# Designing an antibody Fv against a YdhG-like protein

The target is a YdhG-like domain-containing protein from Actinomycetota.

Target sequence: MSVIDHHLKKFSGAQLETLQHLRETILSIVPQAKETLSYGMPAFEIDGKVVAGFDGFKNHCSYFPHSGSVLEELEDFPEWCEVSKGTLKFPIGKKLPKTLVRKLISVRRRQITEKQKGRSSVKPKK

Starting Fv, numbered sequentially along each chain: VH: EVQLVESGGGLVQPGGSLRLSCAASGFTFSLSDLSWVRQAPGKGLEWVSLITLDGSTYYADSVKGRFIISRDNSKNTLYLQMNSLRAEDTAVYYCARVSLTDDFDVWGQGTTVTVSS VL: DIQLTQSPSFLSASVGDRVTITCRASQGIGDSLAWYQQKPGKAPKLLIYGASTLQSGVPSRFSGSGSGTEFKLTISSLQPEDFATYYCQQVVDAEITTFGQGTRLEIK

In silico complex, binder last:
């Protein structure tokens, strides 16, 4: 039983189905990711960096890009999504489309790669 | 303005090859999944192929092994290399952008491919 | 593969009529269905996505309903510019998609 399986035991019905579908969607995009918890919430990790996360709440579900700027790079979200800094809220029973999830993960992974290149290639300051 | 423009259609003999291009503008091409859809004369829409933003490719069974979808993000251009063409490949070929809800929200005007002796 | 069957294949109607076109999926697809309009010599145009959400710029006389295996496109008061062919599309997996065979709507 993974840590995400254990975490999801507190959900049932349509909300559990919605969350499990999102989990499966993320794994279909990044099958190499390790399931973990980040800030106590379900997360997916590649090479020590979180690339996606999610959780359920009383009246909605949320996707966490784990970056304050990933959502700012995208436009034309489904009208039933509520976008804020670092959080994409969506209704119980609505499935996040695979293309949307793929974009969110791709933007986040690009940011990780660019940050690592910058840190590896930072020139000495004099 | 978001726009897709196909080119490269024409008349070709069975067994021949043709390469279609689709020029994109008005959106971030490198962050979009893209697709080819064809329509034979007097017939319905038939999905052909899709390429994801990260370069994964998918094909309808009718074209697998003969068609190659590709993209060049530096030129904002989608390609379809069509090999071993058959009469049943005769169609108008559209390129389309895959929206965040997985439907196709932007289409080009189409380019016509005719495979005939 | 998920097969989509539209009914009717052909429909004749008058301006002002209420028209309903049905799309049936061979297995459950939730609300992962889109509707397109295509006029002769033109590219398809997205009308509805997510089974029931109207695309921006589409007239409110168009509506979509259904979930699972049966879906309907309704035009509440047919206008002259609505005579076209209509297609449904399933988008369950995003990477592998199919279209219905089409419904041709003509003026009576």
């Amino acid at each position: 039983m993974s840590v995400i399986d254990h975490h999801l035991k507190k959900f049932s019905g349509a909300q559990l189905e919605t969350l499990q579908h999102l989990r499966e969607t993320i794994l279909s995009i990044v099958p190499q990711a390790k399931e973990t918890l980040s800030y106590g919430m379900p997360a997916f990790e590649i090479d020590g960096k979180v690339v996606a996360g999610f959780d359920g709440f009383k009246n909605h579900c949320s996707y966490f890009p784990h970056s304050g700027s990933v959502l700012e790079e995208l436009e034309d979200f489904p009208e039933w999504c509520e976008v804020s800094k670092g959080t994409l809220k969506f209704p119980i029973g609505k499935k996040l489309p695979k293309t949307l999830v793929r974009k969110l993960i791709s933007v986040r992974r690009r940011q990780i790669t660019e940050k690592q290149k910058g840190r590896s290639s930072v020139k000495p300051k004099k | 303005e978001v726009q897709l423009v196909e080119s490269g259609g024409g008349l070709v003999q069975p067994g021949g090859s043709l390469r279609l291009s689709c020029a994109a503008s008005g959106f971030t091409f490198s962050l979009s999944d893209l697709s080819w859809v064809r329509q034979a004369p007097g017939k319905g829409l038939e999905w052909v192929s899709l390429i994801t933003l990260d370069g994964s490719t998918y094909y309808a069974d009718s074209v697998k092994g003969r068609f190659i979808i590709s993209r060049d993000n530096s030129k904002n251009t989608l390609y379809l290399q069509m090999n071993s063409l058959r009469a049943e490949d005769t169609a108008v070929y559209y390129c389309a952008r895959v929206s965040l809800t997985d439907d196709f929200d932007v289409w080009g005007q189409g380019t016509t491919v005719t495979v005939s002796s | 593969d998920i097969q989509l069957t539209q009914s009717p294949s052909f429909l004749s109607a008058s301006v002002g009529d209420r028209v309903t076109i049905t799309c049936r999926a061979s297995q459950g697809i939730g609300d992962s269905l889109a509707w397109y309009q295509q006029k002769p010599g033109k590219a398809p145009k997205l009308l509805i996505y997510g089974a029931s959400t109207l695309q921006s710029g589409v007239p409110s006389r168009f509506s979509g309903s259904g979930s699972g295996t049966e879906f309907k496109l309704t035009i509440s008061s047919l206008q002259p510019e609505d005579f076209a062919t209509y297609y449904c599309q399933q988008v369950v997996d995003a990477e592998i998609t199919t279209f219905g065979q089409g419904t041709r709507l003509e003026i009576k």

All structures and binding effects described here come from computational prediction, not from laboratory measurement.

## Candidate 1: heavy-chain L31M/T101I

Predicted affinity for L31M/T101I falls far below that of the starting Fv, which remains the working design. Originally, L31 in CDR-H1 rests against target V107 and makes a backbone hydrogen bond to target K103, while T101 in CDR-H3 lies against target P78 and P97. The variant cannot be placed reliably on the target, so we cannot read its contacts or blame either substitution alone.

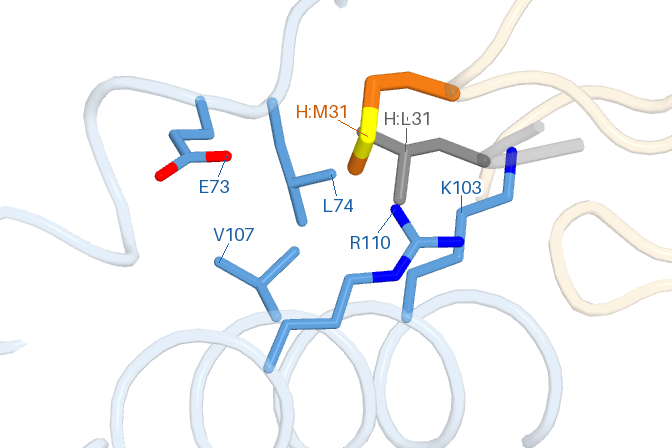
Heavy-chain L31M near target E73, L74, K103, V107 and R110, with the old side chain gray, the new one orange and target residues blue. In every panel, a dashed line is a polar contact in that particular model; the text counts only contacts that most of the models share.

## Candidate 2: heavy-chain S99M

Here S99M is modeled, and it appears to impair binding severely. The CDR-H3 serine only grazes target T99, yet methionine leaves the complex without a dependable structure. A long side chain may crowd the loop or alter its shape. We keep the working design.

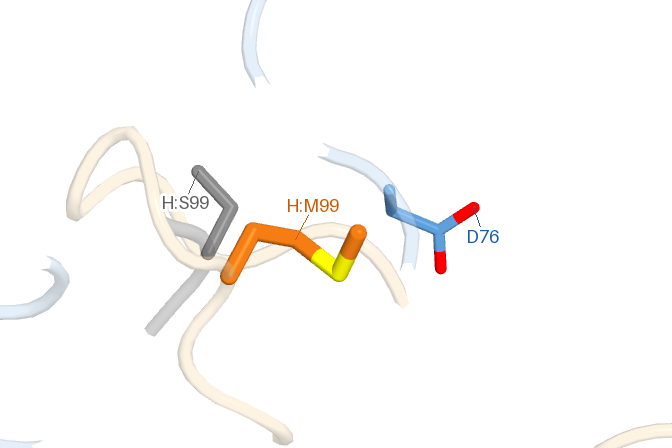
Heavy-chain S99M with target D76.

## Candidate 3: heavy-chain S56D / light-chain L54E

Of the working design and this variant, the better predicted binder is the variant. Neither position, in CDR-H2 and CDR-L2 respectively, holds a lasting contact before or after. The gains lie elsewhere in CDR-H2: heavy-chain L53 adds a backbone hydrogen bond to target R110, and heavy-chain D54 adds a hydrogen bond to target S106 and a salt bridge to R110. Extra negative charge may suit a site rich in lysine and arginine, though the effect is indirect. Both substitutions enter the working design.

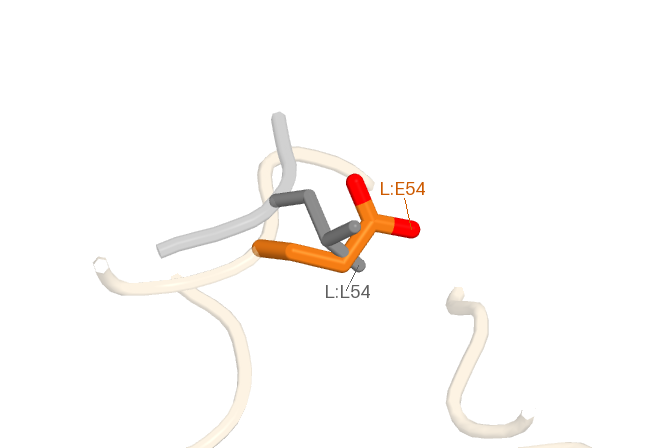
Light-chain L54E, with no target residue near enough to draw.

## Candidate 4: light-chain V92Y

The prediction for V92Y is impaired binding. Neither valine nor tyrosine engages the target consistently from this CDR-L3 position, but nearby light-chain A94 and E95 stop packing against target K98, and heavy-chain L53 stops packing against target R102. New contacts, including a salt bridge from heavy-chain R97 to target D76, evidently do not compensate. The bulky ring may disturb its neighbors, and valine stays.

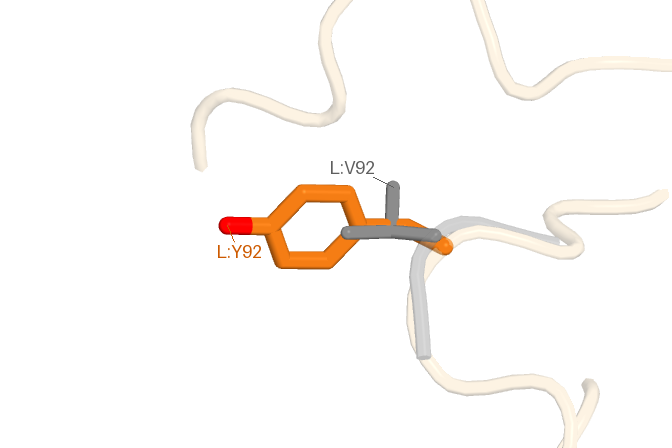
Light-chain V92Y, with no target residue within drawing range.

## Candidate 5: heavy-chain L53I/D102I

With L53I/D102I, computed affinity declines from the working design. In CDR-H2, L53 lies against target R102, K103 and S106; isoleucine, which branches closer to the backbone, retains only the K103 packing and the backbone bond to target R110. In CDR-H3, D102 hydrogen-bonds to target T99, including its backbone, which a hydrocarbon side chain cannot do. Light-chain E95 also loses its salt bridge to target K98. Either substitution could explain the decline, and neither is kept.

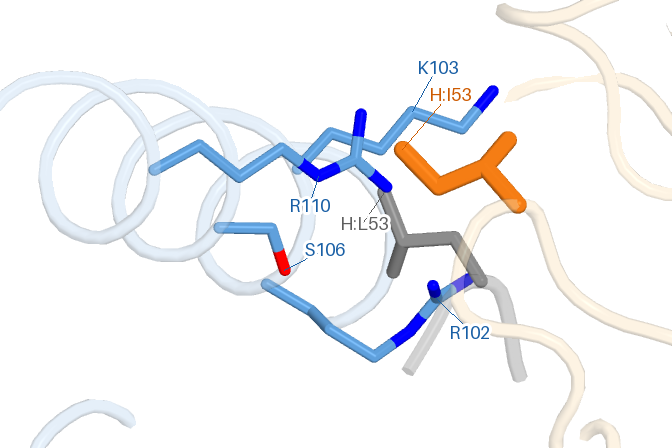
Heavy-chain L53I with target R102, K103, S106 and R110.

## Candidate 6: heavy-chain S99G / light-chain A94P

When modeled together, these substitutions appear to enhance binding. Glycine, like serine, just brushes target T99, and proline keeps alanine's contact with target K98. Around them, heavy-chain V98 settles against target T99 and heavy-chain L100 against target D76 and F77, although it leaves target L100 and light-chain E95 loses some packing. Glycine may let CDR-H3 adjust while proline stiffens CDR-L3, but their contributions cannot be separated. Both join the working design.

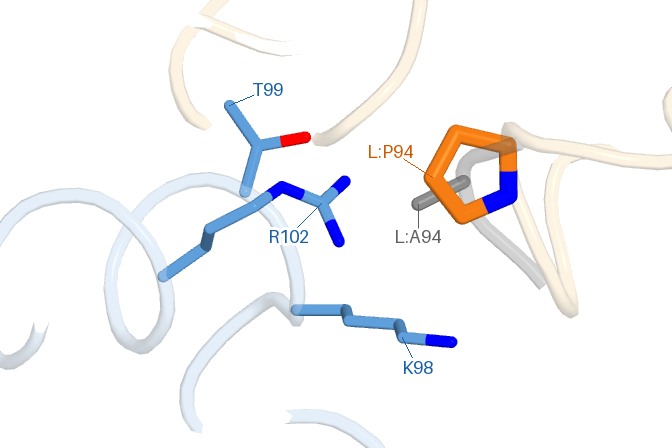
Light-chain A94P with target K98, T99 and R102.

## Candidate 7: light-chain E95D

Between the working design and E95D, the variant is expected to bind better. Both acids form salt bridges from CDR-L3 to target K98 and R102, so the contacts do not explain the gain. Aspartate is shorter by a methylene group and may give up less freedom on binding. E95D is carried forward.

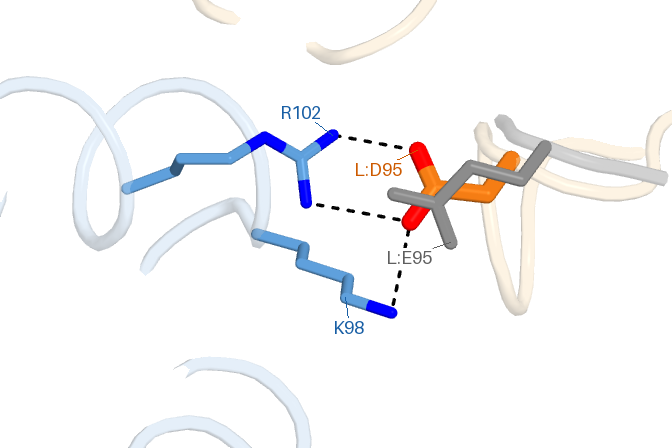
Light-chain E95D with target K98 and R102.

## Candidate 8: heavy-chain L53A

The model reports greatly impaired binding for L53A. Alanine loses leucine's packing against target R102, K103 and S106, along with the backbone bond to target R110. Heavy-chain S30 and D54 also release R110. This lone substitution suggests that leucine, lying along the hydrocarbon stems of arginine and lysine, holds neighboring polar contacts in place. Leucine is retained.

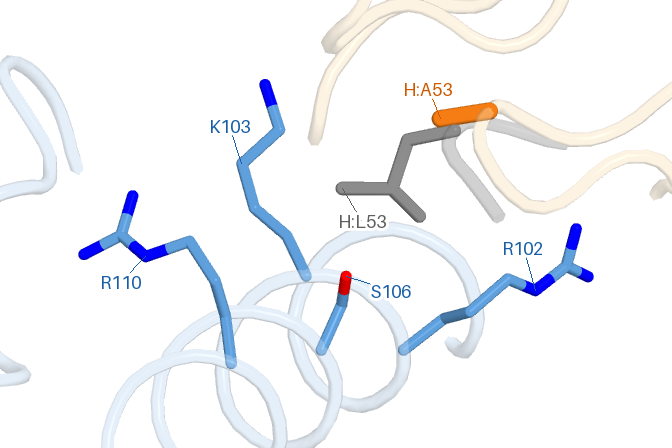
Heavy-chain L53A with target R102, K103, S106 and R110.

## Candidate 9: heavy-chain D33S / light-chain D95W

Predicted affinity for this pair drops sharply. Serine removes the CDR-H1 salt bridge to target R102, and tryptophan lies against target K98 and R102 without pairing with their charges. Heavy-chain D54 and D56 now bridge to R102, but D54 abandons target R110. Substitute partners apparently cannot make up for the original acids, so the working design stands.

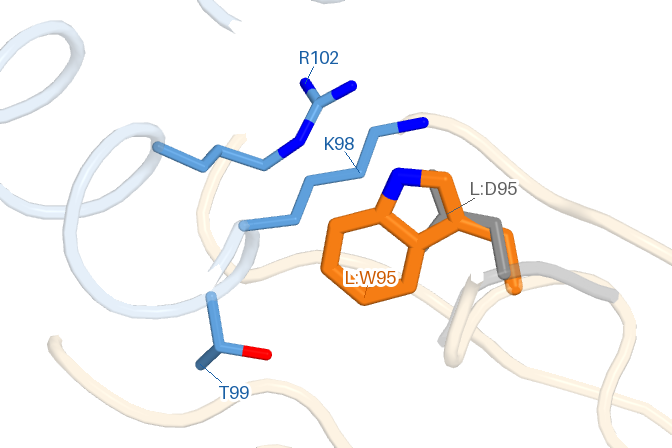
Light-chain D95W with target K98, T99 and R102.

## Candidate 10: heavy-chain S30D/L53T

Modeling S30D/L53T suggests much weaker binding. Aspartate at CDR-H1 position 30 loses serine's backbone bond to target R110 and gains no salt bridge. Threonine only skims target R102 and S106, and heavy-chain D54 again parts from R110. The resemblance to L53A suggests that losing leucine could suffice, though S30D may contribute. Neither is adopted.

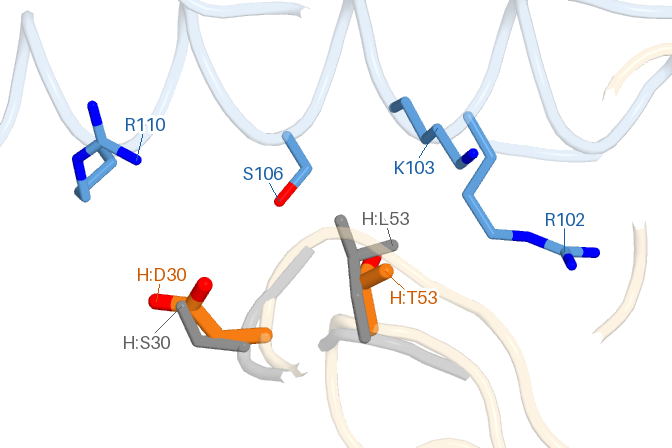
Heavy-chain L53T and S30D with target R102, K103, S106 and R110.

## Candidate 11: heavy-chain T28N/D33E

Neither the working design nor T28N/D33E is clearly the better predicted binder. Glutamate preserves the salt bridge to target R102 and also reaches target T99. In the same loop, asparagine loses threonine's hydrogen bond to target E75, and heavy-chain S30 loses its bond to target R110. Either acid seems workable at position 33, although gains and losses may cancel. The working design is unchanged.

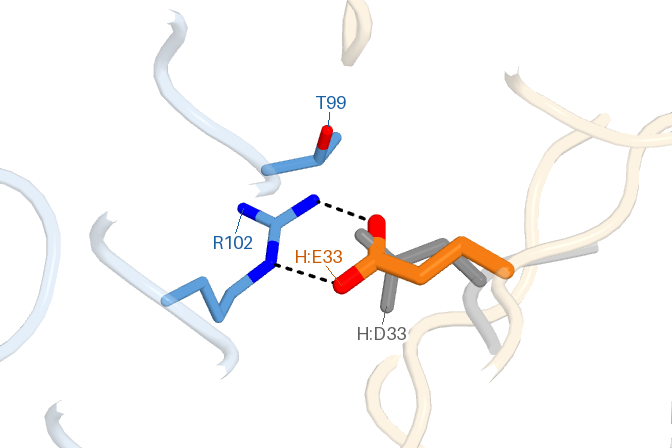
Heavy-chain D33E with target T99 and R102.

## Candidate 12: heavy-chain G99I

For G99I, the computed result is impaired binding. Isoleucine touches target T99 as lightly as glycine does, but heavy-chain L100 leaves target D76 and heavy-chain D102 loses its bond to the target K98 backbone. Heavy-chain T101 gains target P78, and light-chain D31 bridges to target K94, without restoring the balance. As with methionine, bulk here probably disturbs CDR-H3. Glycine stays.

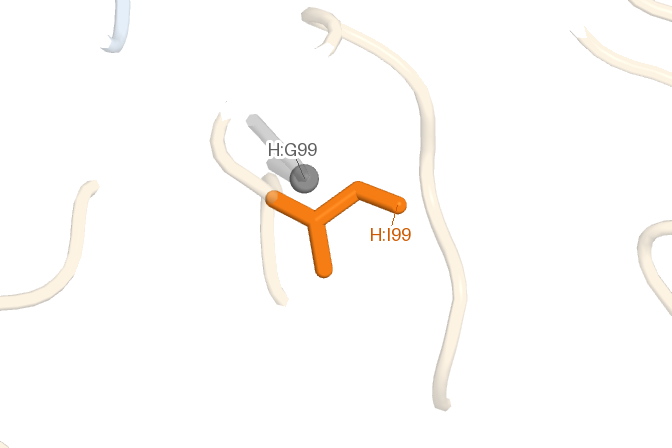
Heavy-chain G99I, with no target residue close enough to show.

## Candidate 13: heavy-chain S30M

Expected affinity for S30M shows no real departure from the working design. The backbone hydrogen bond to target R110 gives way to a glancing contact, so that bond appears dispensable on its own. With nothing gained, we keep serine.

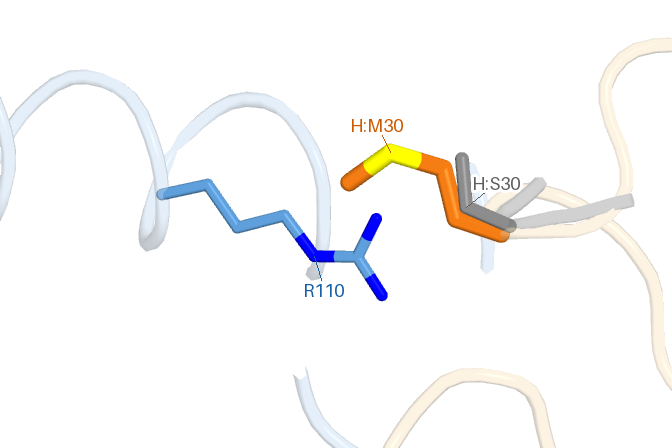
Heavy-chain S30M with target R110.

## Candidate 14: heavy-chain G99N/D102Q

The modeled G99N/D102Q variant appears to bind far less well, and its position on the target is uncertain. In the working design, G99 scarcely meets target T99, while D102 rests against target P97 and hydrogen-bonds to the backbone of target K98 and T99. A carboxylate is well suited to exposed backbone NH groups near the start of a helix. Neutral, longer glutamine may fit poorly, and asparagine adds bulk at position 99. Both are discarded.

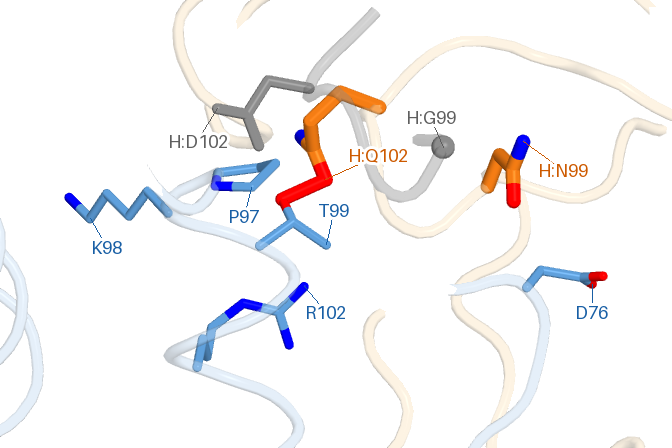
Heavy-chain D102Q and G99N with target D76, P97, K98, T99 and R102.

## Candidate 15: heavy-chain L31T/D54S

Compared with L31T/D54S, the working design is the better predicted binder and is retained. Threonine loses the backbone bond to target K103, while short, neutral serine gives up the contacts with target S106 and R110. The Fv shifts: CDR-H3 picks up target L74, P78 and T99, but heavy-chain S30 and L53 detach from R110. Losing the charge pair is a plausible cause, though L31T is not excluded.

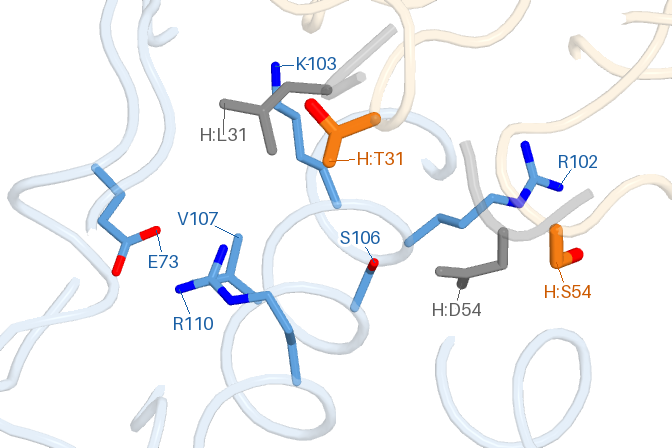
Heavy-chain L31T and D54S with target E73, R102, K103, S106, V107 and R110.

## Candidate 16: light-chain T53N/D93N

The prediction for T53N/D93N is essentially unaltered binding. CDR-L2 position 53 loses a marginal contact with target E79, and CDR-L3 position 93 trades its salt bridge to target K98 for a hydrogen bond. Charge here seems optional, perhaps because light-chain D95 also pairs with K98. The working design stays as it is.

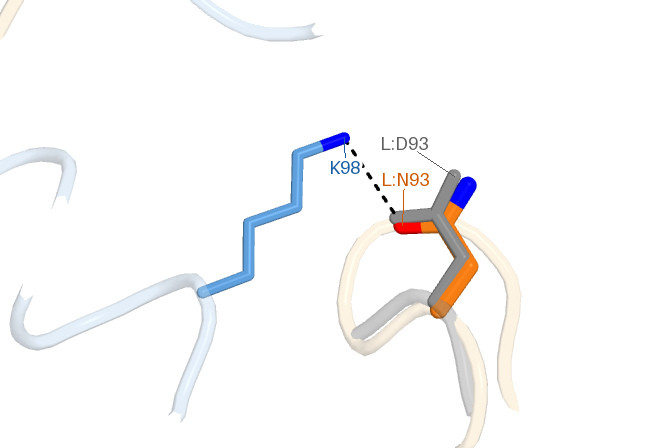
Light-chain D93N with target K98.

## Candidate 17: heavy-chain L53W / light-chain D95N

Computed affinity for this pair declines steeply, and the Fv moves on the target. Tryptophan lies against target K103 and V107 but loses target R102, S106 and R110. Asparagine forfeits the salt bridges to target K98 and R102, and heavy-chain D33 and T52 also let go of R102. Excess bulk and lost charge may both contribute, and neither substitution is kept.

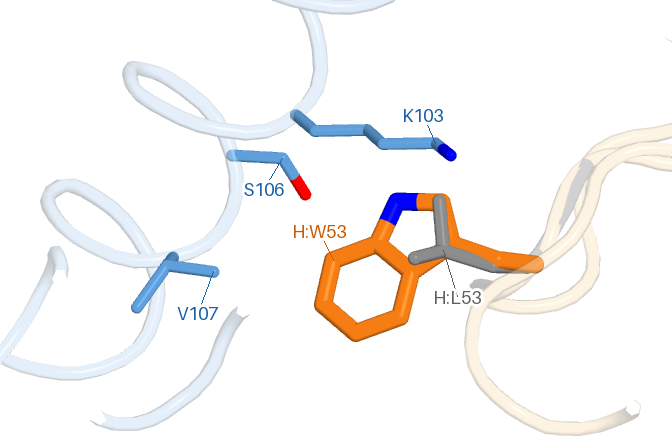
Heavy-chain L53W with target K103, S106 and V107, the old binder laid onto the new pose.

## What the predictions favor

The best design is candidate 7, carrying heavy-chain S56D/S99G and light-chain L54E/A94P/E95D. It has a confidently modeled interface and is predicted to bind far better than the starting Fv.

Final sequence: VH: EVQLVESGGGLVQPGGSLRLSCAASGFTFSLSDLSWVRQAPGKGLEWVSLITLDGDTYYADSVKGRFIISRDNSKNTLYLQMNSLRAEDTAVYYCARVGLTDDFDVWGQGTTVTVSS VL: DIQLTQSPSFLSASVGDRVTITCRASQGIGDSLAWYQQKPGKAPKLLIYGASTEQSGVPSRFSGSGSGTEFKLTISSLQPEDFATYYCQQVVDPDITTFGQGTRLEIK

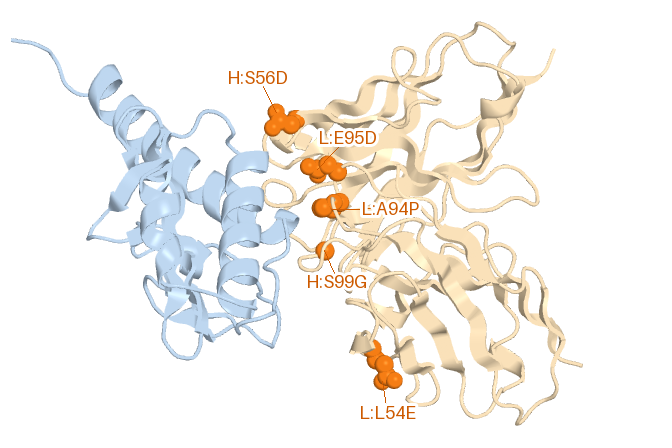
The final complex, with the target pale blue, the binder pale orange and side chains that differ from the start as orange spheres.

The predictions favor acids facing the target's basic helical surface: heavy-chain D33 (or glutamate) at target R102, heavy-chain D54 at target R110, and light-chain D95 at target K98 and R102, where aspartate outperforms glutamate. Heavy-chain D102 supplies hydrogen bonds to the backbone of target K98 and T99. Neutral replacements at these positions all fare worse, though each is tested alongside another substitution.

Among these charges, the favored residue at heavy-chain position 53 is leucine, against target R102, K103 and S106. Heavy-chain L100 provides further packing against target D76, F77, L100 and K103. Glycine at heavy-chain position 99 and proline at light-chain position 94 are favored as a pair, as are the noncontacting acids at heavy-chain 56 and light-chain 54. Heavy-chain positions 28 and 30 and light-chain positions 53 and 93 appear more tolerant.

The changes to avoid, on these predictions, are shrinking or reshaping heavy-chain L53, neutralizing the central acids, and adding bulk at heavy-chain position 99 or light-chain position 92, even though those last positions make little contact with the target.